# Reading a nanobody interface with TnpV

TnpV from Erysipelotrichaceae poses a mixed chemical problem. Its helices present a greasy patch (Leu68, Ile71, Met72, Phe76, Ile108) among polar and charged residues (Glu64, Lys67, Asp111, Gln112). A binder must cover the first without stranding the second.

Target, possibly one domain of the protein: MTTSYERIGDYNIPVLRLKEQNEYELGFFGRRYKDYLKEKHKIFYYNLLTKQELFLQIKLVEEEANKLYEIMIESFKKQANVDEKLKADDPIMWVKLVNNIKNRAREIVLDQVIYH

Starting nanobody: QVQLVESGGGSVQAGGSLRLSCAASGTTLSDLVAGWFRQAPGKEREGVAALYSKYNIAYYADSVKGRFTVSLDNAKNTVYLQMNSLKPEDTALYYCAAAQRHFGFFSYYRRYYYWGQGTQVTVSA

In silico complex, binder last:
């Protein structure tokens, strides 16, 4: 299922050492994914847990989600002409549009990366 | 059965252009995330472009931004990769790929579900 386990030694030794602090190292998408796995993919969840691979799997998914999130925000900003000129000209509108873009991107990343 | 068939590869001099096509059967590409990957000799397969049709978002690897454009023709059920200002570094076997919603453009362990057989692009200096 997760070939990333065989790549742990290649991937990042410092990340592996930080995994002992598990729950406090997860961001928004990682926590949502962990909860989703425990609820909807219980066998997979406990298989990873017993192999001590759960946190690494969750961090890899969180990394994918965070990268996609940033890319979608950039794309939506370009599509909506939300830029530095708008920020200078109408900062209240700029904030409203950025918040809407962030909310939209978050929902898409949840659907595309997290909720499987 | 889902099939993806690439075409449009060939040889071109640096600075030239090519347009790759990926015709799909057995599925509707506008319902999927479709994209392009490439593999140069001795290198790992890397993502080039992805099209999230449901959200009208196109995404590109940094190395091809501004030069490549991905698009979809719904009527022909075909995704395209327009490649402009080609460089010798773009030489690779190009693969069309599609996934329902699980994919890893940035991670090897999350893979696209459907793959074409590839079409060769060669860019000479």
């Amino acid at each position: 299922m997760t070939t990333s386990y065989e790549r742990i030694g290649d991937y990042n030794i410092p990340v592996l050492r930080l995994k002992e602090q598990n729950e406090y190292e997860l961001g928004f998408f990682g926590r949502r994914y962990k909860d989703y796995l425990k609820e909807k993919h219980k066998i997979f969840y406990y298989n990873l847990l017993t192999k001590q691979e759960l946190f690494l799997q969750i961090k890899l998914v969180e990394e994918e989600a965070n990268k996609l999130y940033e890319i979608m925000i950039e794309s939506f900003k370009k599509q909506a002409n939300v830029d530095e000129k708008l920020k200078a000209d109408d900062p209240i509108m700029w904030v409203k549009l950025v918040n809407n873009i962030k909310n939209r991107a978050r929902e898409i990343v949840l659907d595309q990366v997290i909720y499987h | 059965q889902v099939q993806l068939v690439e075409s449009g590869g060939g040889s071109v001099q640096a600075g030239g252009s090519l347009r790759l096509s990926c015709a799909a059967s057995g599925t509707t590409l506008s319902d999927l995330v479709a994209g392009w990957f490439r593999q140069a000799p001795g290198k790992e397969r890397e993502g080039v472009a992805a099209l999230y049709s449901k959200y009208n978002i196109a995404y590109y690897a940094d190395s091809v931004k501004g030069r490549f454009t991905v698009s979809l023709d719904n009527a022909k059920n075909t995704v395209y990769l327009q490649m402009n200002s080609l460089k010798p570094e773009d030489t690779a076997l190009y693969y069309c790929a599609a996934a329902q919603r699980h994919f890893g453009f940035f991670s090897y362990y999350r893979r696209y579900y459907y793959w074409g057989q590839g079409t060769q692009v060669t860019v000479s200096a």

All structures and binding effects here are computed rather than measured, and may be mistaken. Numbering is sequential along each chain, not by an antibody scheme. Residues are the binder's unless assigned to the target. Each mutant is built on and compared with the current lead, initially the starting nanobody.

## Mutant 1

Problem: Is the nanobody predicted to bind worse after I57V/Y108F?

Solution: No, it is predicted to bind better and becomes the current lead. In CDR2, the smaller Val57 still covers target Met72, Ser75 and Phe76. In CDR3, position 108 has no lasting contact before or after. Arg101 trades packing against target Gln112 for a hydrogen bond to the target's Tyr115 backbone. Neither swap can be credited alone.

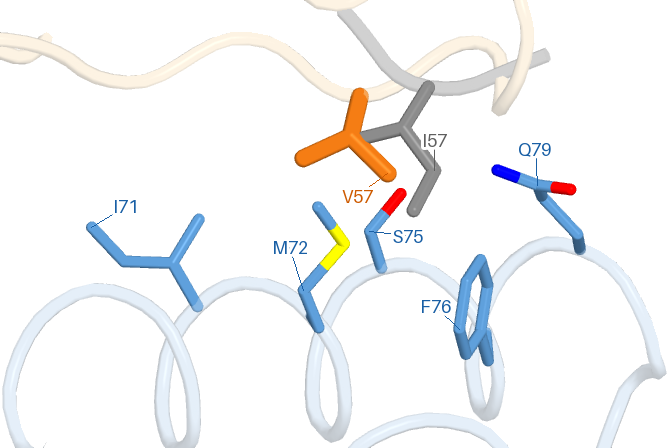
I57V beside target Met72, Ser75 and Phe76, with the old side chain gray, the new one orange and target residues blue. In every panel, a dashed line is a polar contact in that particular model; the text follows the consensus of the predictions, so the two can differ.

## Mutant 2

Problem: Does Y52W/A58V/F106Y reduce predicted binding?

Solution: No, it holds about level, and the lead stays. Trp52 keeps tyrosine's contacts with target Leu68 and Met72 and also reaches target Ile108 and Gln112, while Val58 remains peripheral. However, the binder shifts, and positions 101, 102 and 106 lose hydrogen bonds. Gains and losses may cancel.

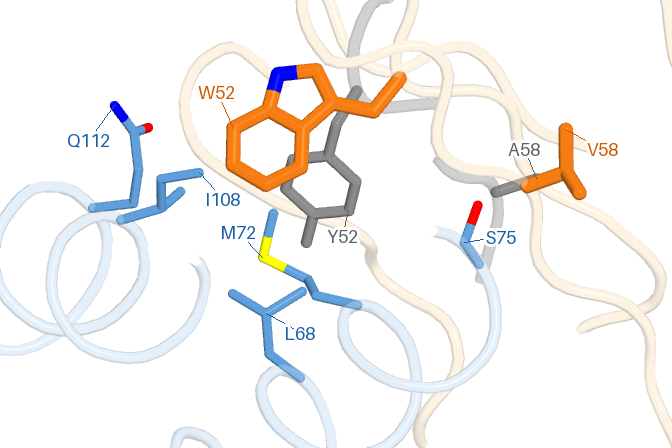
Y52W/A58V with target Leu68, Met72, Ser75, Ile108 and Gln112.

## Mutant 3

Problem: Verdict on R101N/H102L/S107L?

Solution: Strongly detrimental to predicted binding. In the lead, Arg101 hydrogen-bonds to the target backbone at Asp111 and Tyr115, while His102 lies against target Leu68, Gln112 and Val113. The binder moves, and none of the three new residues holds a contact. Losing these two CDR3 anchors is the likely cause, since Ser107 only grazed the target.

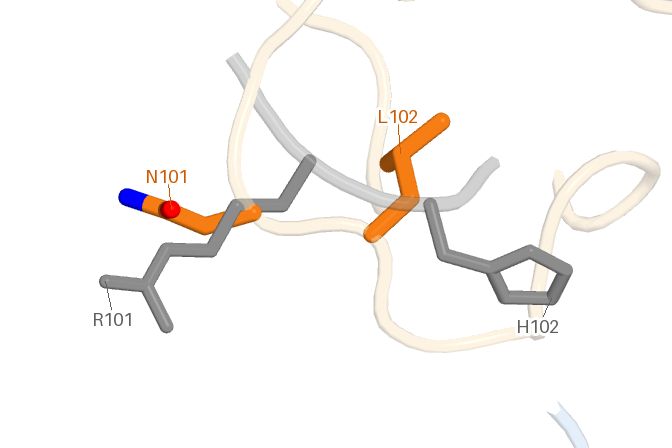
R101N/H102L, with the old binder laid onto the new pose and no target residue close enough to draw.

## Mutant 4

Problem: Is N56S/H102A/G104M expected to bind worse than the current lead?

Solution: Yes, it is expected to bind worse. Ser56 preserves the backbone hydrogen bond to target Gln79, and Met104, like glycine, only brushes target Glu64. Ala102 gives up histidine's packing and its backbone bond to target Gln112, and the pose changes. The missing ring is the likeliest culprit.

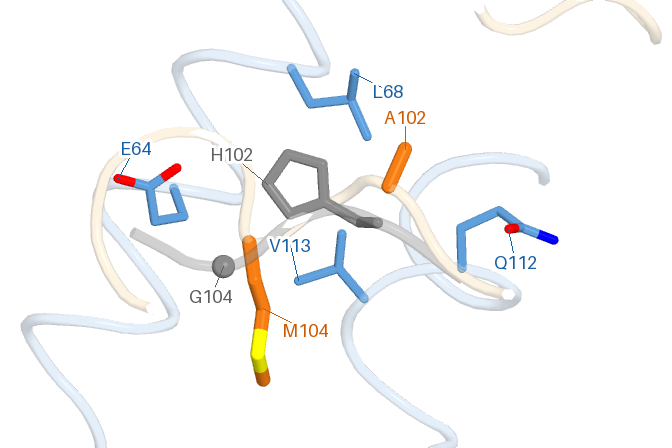
H102A/G104M near target Glu64, Leu68, Gln112 and Val113.

## Mutant 5

Problem: Does N56Y/Q100L weaken modelled binding?

Solution: No, it stays about the same, so the lead is unchanged. Position 56 bonds to target Gln79 through its backbone, which tyrosine supplies as well as asparagine does. Position 100 only skims target Gln112 either way. Both side chains seem to matter little.

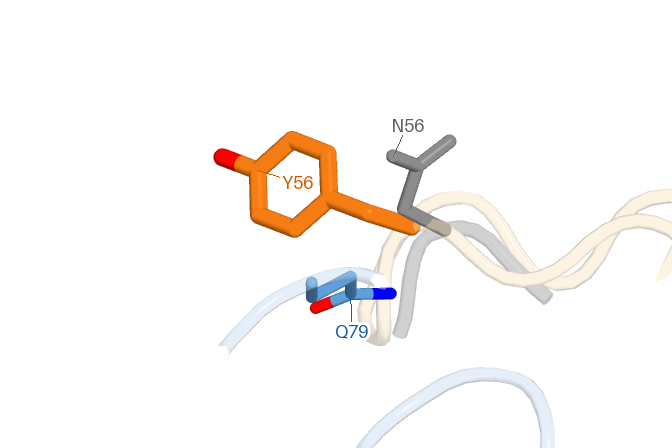
N56Y next to target Gln79.

## Mutant 6

Problem: Verdict on F105Y/F106L/Y109T?

Solution: Detrimental in the prediction. The binder repositions, and Tyr105 settles against target Lys67 and Ile71. Positions 105 and 106 lose their backbone bonds to target Glu64, and Thr109 drops tyrosine's contact with target Phe44. Removing two aromatic rings may unsettle CDR3, though no swap is isolated.

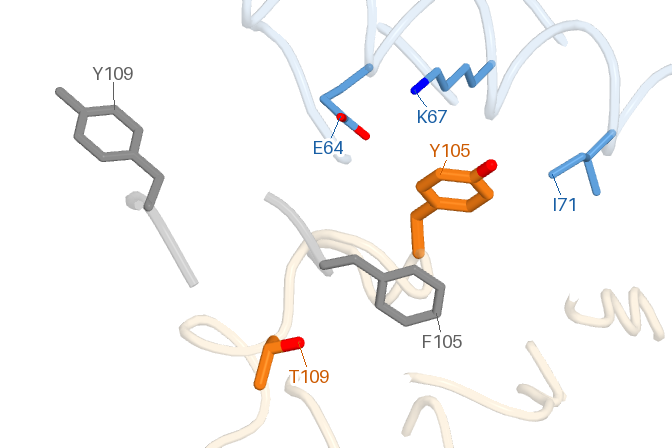
F105Y/Y109T near target Glu64, Lys67 and Ile71, with the old binder laid onto the new pose.

## Mutant 7

Problem: Does Y52M/V57N/Y59F leave a worse predicted binder than the current lead?

Solution: Yes, far worse, with no reliable placement on the target. In the lead, these CDR2 residues cover target Leu68, Ile71, Met72, Ser75 and Phe76. Polar Asn57 plausibly suits this mostly greasy surface poorly, but without a dependable pose that is only an inference.

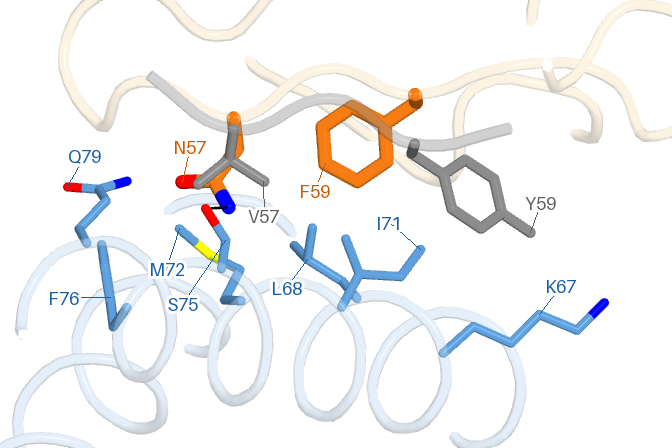
V57N/Y59F with target Lys67, Ile71, Met72, Ser75 and Phe76.

## Mutant 8

Problem: Does R101L/R110F/R111K reduce predicted binding?

Solution: Yes, sharply, and the model cannot place the binder with confidence. The lead's three arginines hydrogen-bond to the target's tail, between Asp111 and His116. Leucine and phenylalanine side chains cannot donate such bonds, which may explain the loss.

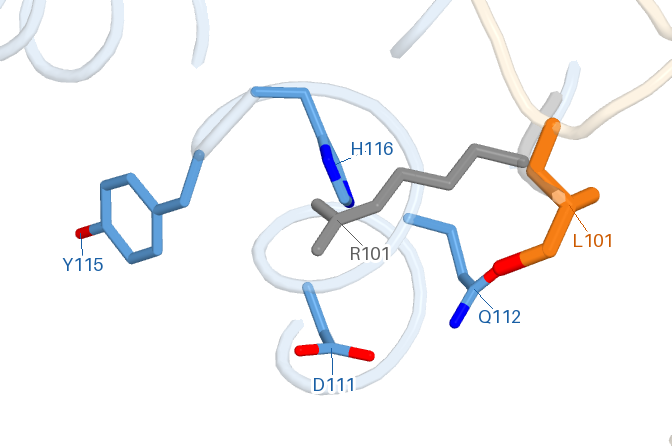
R101L with target Asp111, Gln112, Tyr115 and His116.

## Mutant 9

Problem: Verdict on Y52R/Y109P?

Solution: Predicted to be highly detrimental. Arg52 keeps target Leu68 and bonds to target Gln112, but leaves target Met72. Pro109 loses target Phe44. As the binder shifts, Arg101 and His102 lose hydrogen bonds. Either a charge on the greasy patch or a proline constraining CDR3 could be responsible.

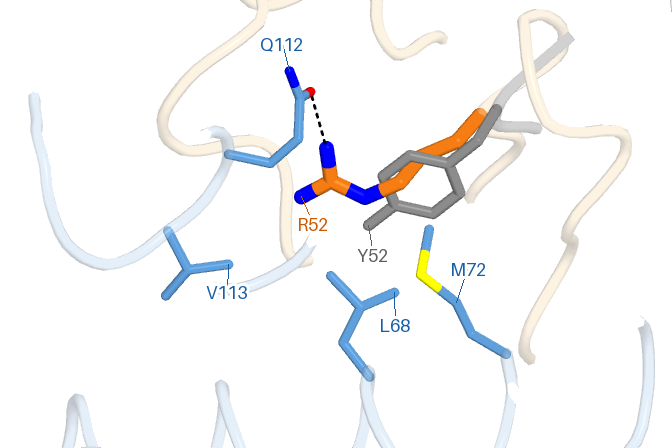
Y52R near target Leu68, Met72 and Gln112.

## Mutant 10

Problem: Is V33G/H102G/R110G predicted to bind worse than the current lead?

Solution: Yes, much worse. Val33 in CDR1 had little contact to lose. Gly102, however, forfeits histidine's fit against target Leu68, Gln112 and Val113, and Gly110 loses arginine's bonds to target Val113 and His116. Three glycines may also make the loops floppier.

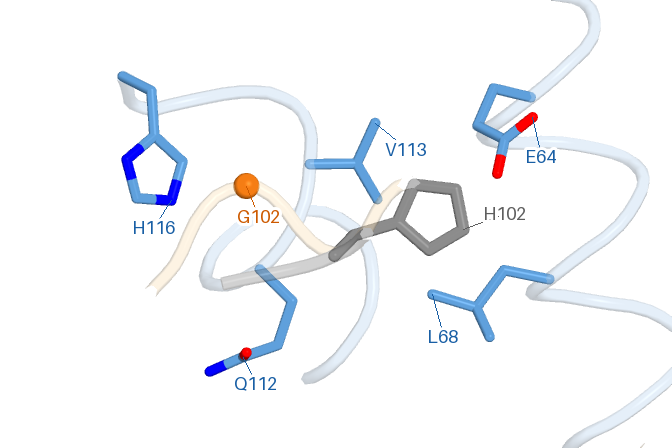
H102G with target Leu68, Gln112 and Val113.

## Mutant 11

Problem: Does R101K/F103P/Y112W reduce predicted binding?

Solution: No, it increases it, and this mutant becomes the current lead. Lys101 gives up the target's Tyr115 and His116, but keeps the bond to the target's Asp111 backbone and adds a salt bridge to that residue. Pro103 and Trp112 make no lasting contact. In the altered pose, His102 and Phe105 gain packing against target Glu64. The charge pairing may help, but so may a reshaped loop.

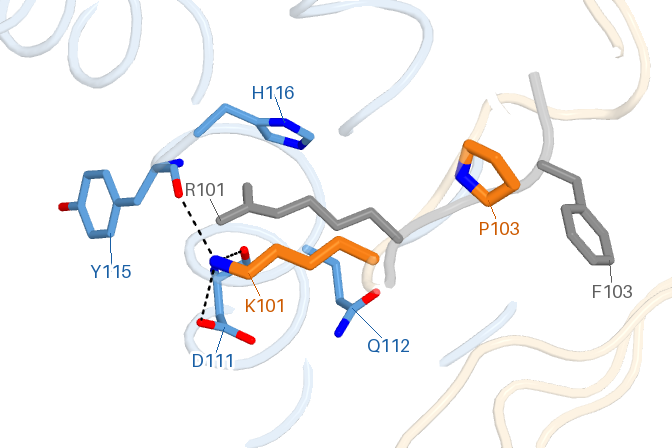
R101K/F103P near target Asp111, Gln112, Tyr115 and His116, with the old binder laid onto the new pose.

## Mutant 12

Problem: Verdict on Y52M/R111N?

Solution: Neutral for predicted binding, so the lead stands. Met52 keeps target Leu68 and exchanges target Met72 for Gln112, while Tyr55 picks up that Met72 contact. Arg111 had no stable partner in this lead, and Asn111 only grazes target Arg7. Methionine is tolerated here, hinting that the other swaps hurt mutant 7, although its parent differed.

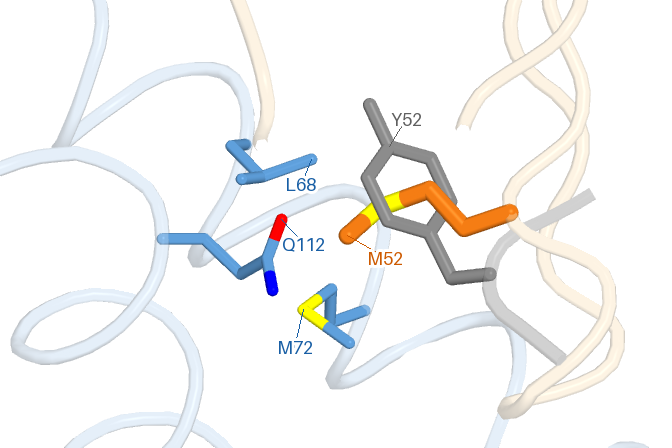
Y52M beside target Leu68, Met72 and Gln112.

## Mutant 13

Problem: Is the nanobody expected to bind worse after G104A/R110Y?

Solution: Yes, far worse. Ala104 presses against target Glu64, which glycine only brushed, while His102 loses its packing there and Phe105 loses target Ile71. Position 110 makes no lasting contact before or after. These small changes do not explain so large a drop; loop shape may be involved.

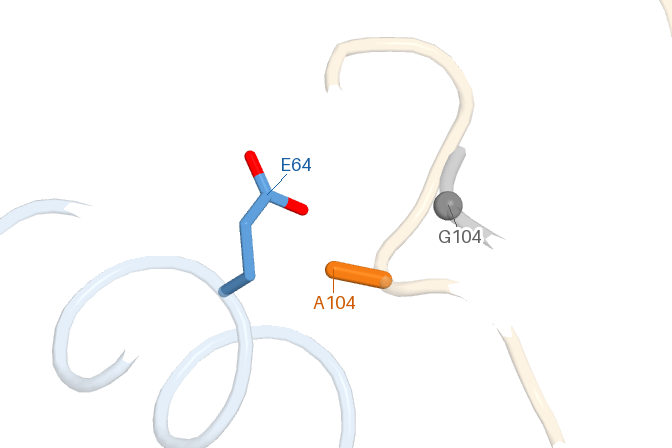
G104A beside target Glu64.

## Mutant 14

Problem: Does F105G/F108Y reduce modelled binding?

Solution: Yes, greatly. The Phe105 ring spans target Glu64, Lys67, Leu68 and Ile71, whereas glycine offers only a backbone bond to target Glu64. Position 108 stays out of steady contact, so the lost ring is the more probable cause.

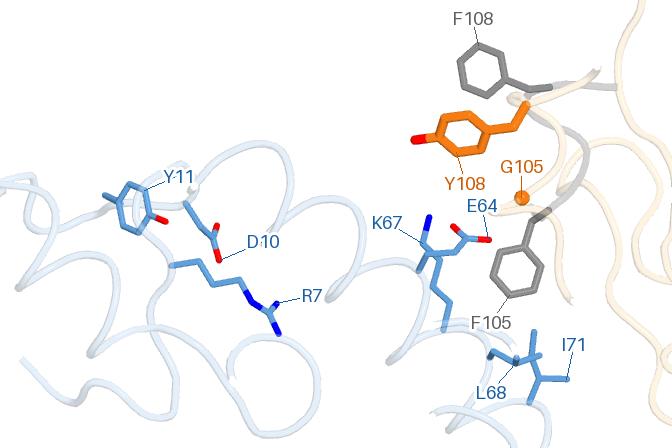
F105G/F108Y with target Glu64, Lys67, Leu68 and Ile71.

## Mutant 15

Problem: Verdict on H102Y/F108Y?

Solution: Detrimental to predicted binding. Tyr102 reproduces most of histidine's contacts, and Tyr108 now reaches target Val61 and Glu64. Yet Phe105 loses target Glu64, Lys67 and Leu68. The new contacts seem to come at that ring's expense, though either swap could be responsible.

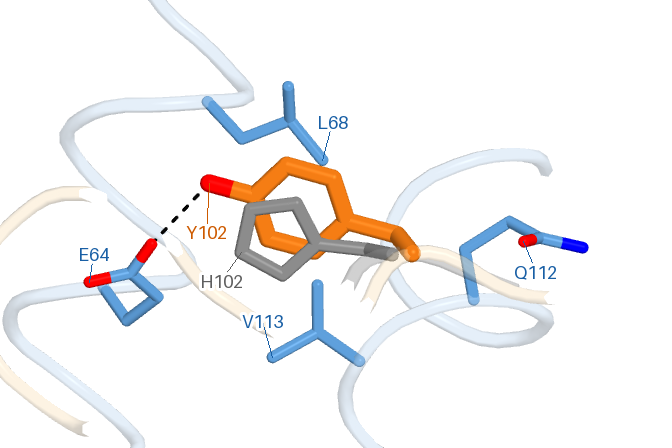
H102Y with target Glu64, Leu68, Gln112 and Val113.

## What this target wants

The best design is mutant 11, carrying I57V/R101K/F103P/Y108F/Y112W. It is predicted to bind far better than the starting nanobody, with moderate confidence in the modelled interface.

Final sequence: QVQLVESGGGSVQAGGSLRLSCAASGTTLSDLVAGWFRQAPGKEREGVAALYSKYNVAYYADSVKGRFTVSLDNAKNTVYLQMNSLKPEDTALYYCAAAQKHPGFFSFYRRWYYWGQGTQVTVSA

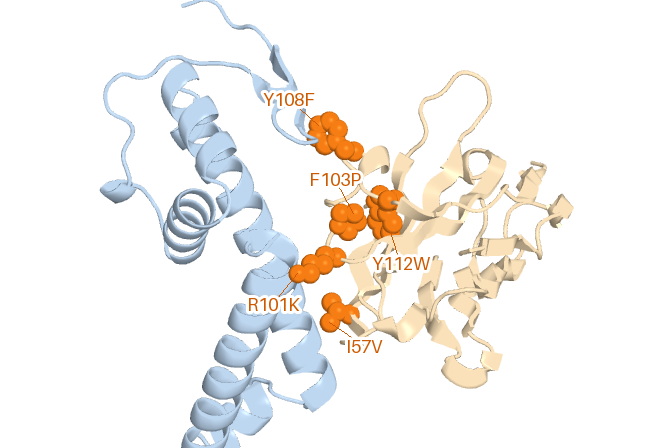
The final complex, with the target pale blue, the binder pale orange and side chains that differ from the start as orange spheres.

In CDR2, the predictions favor hydrophobic cover for the helical patch: a large uncharged residue at 52, valine at 57, and tyrosines at 55 and 59, which reach target Phe76 and Ile108, and target Lys67 and Ile71, respectively. Position 56 works through its backbone and appears permissive.

In CDR3, they favor a positive charge at 101 near target Asp111, histidine at 102 bridging target Glu64 and Gln112, and phenylalanine at 105 across target Leu68 and Ile71.

Because swaps came in groups, the warnings are tentative. The predictions disfavor charge at 52, a polar residue at 57, a neutral one at 101 and loss of the ring at 105. Every mutant replacing His102, Gly104, Tyr109 or Arg110 also falls in predicted binding, so avoid disturbing these, even where they make little direct contact.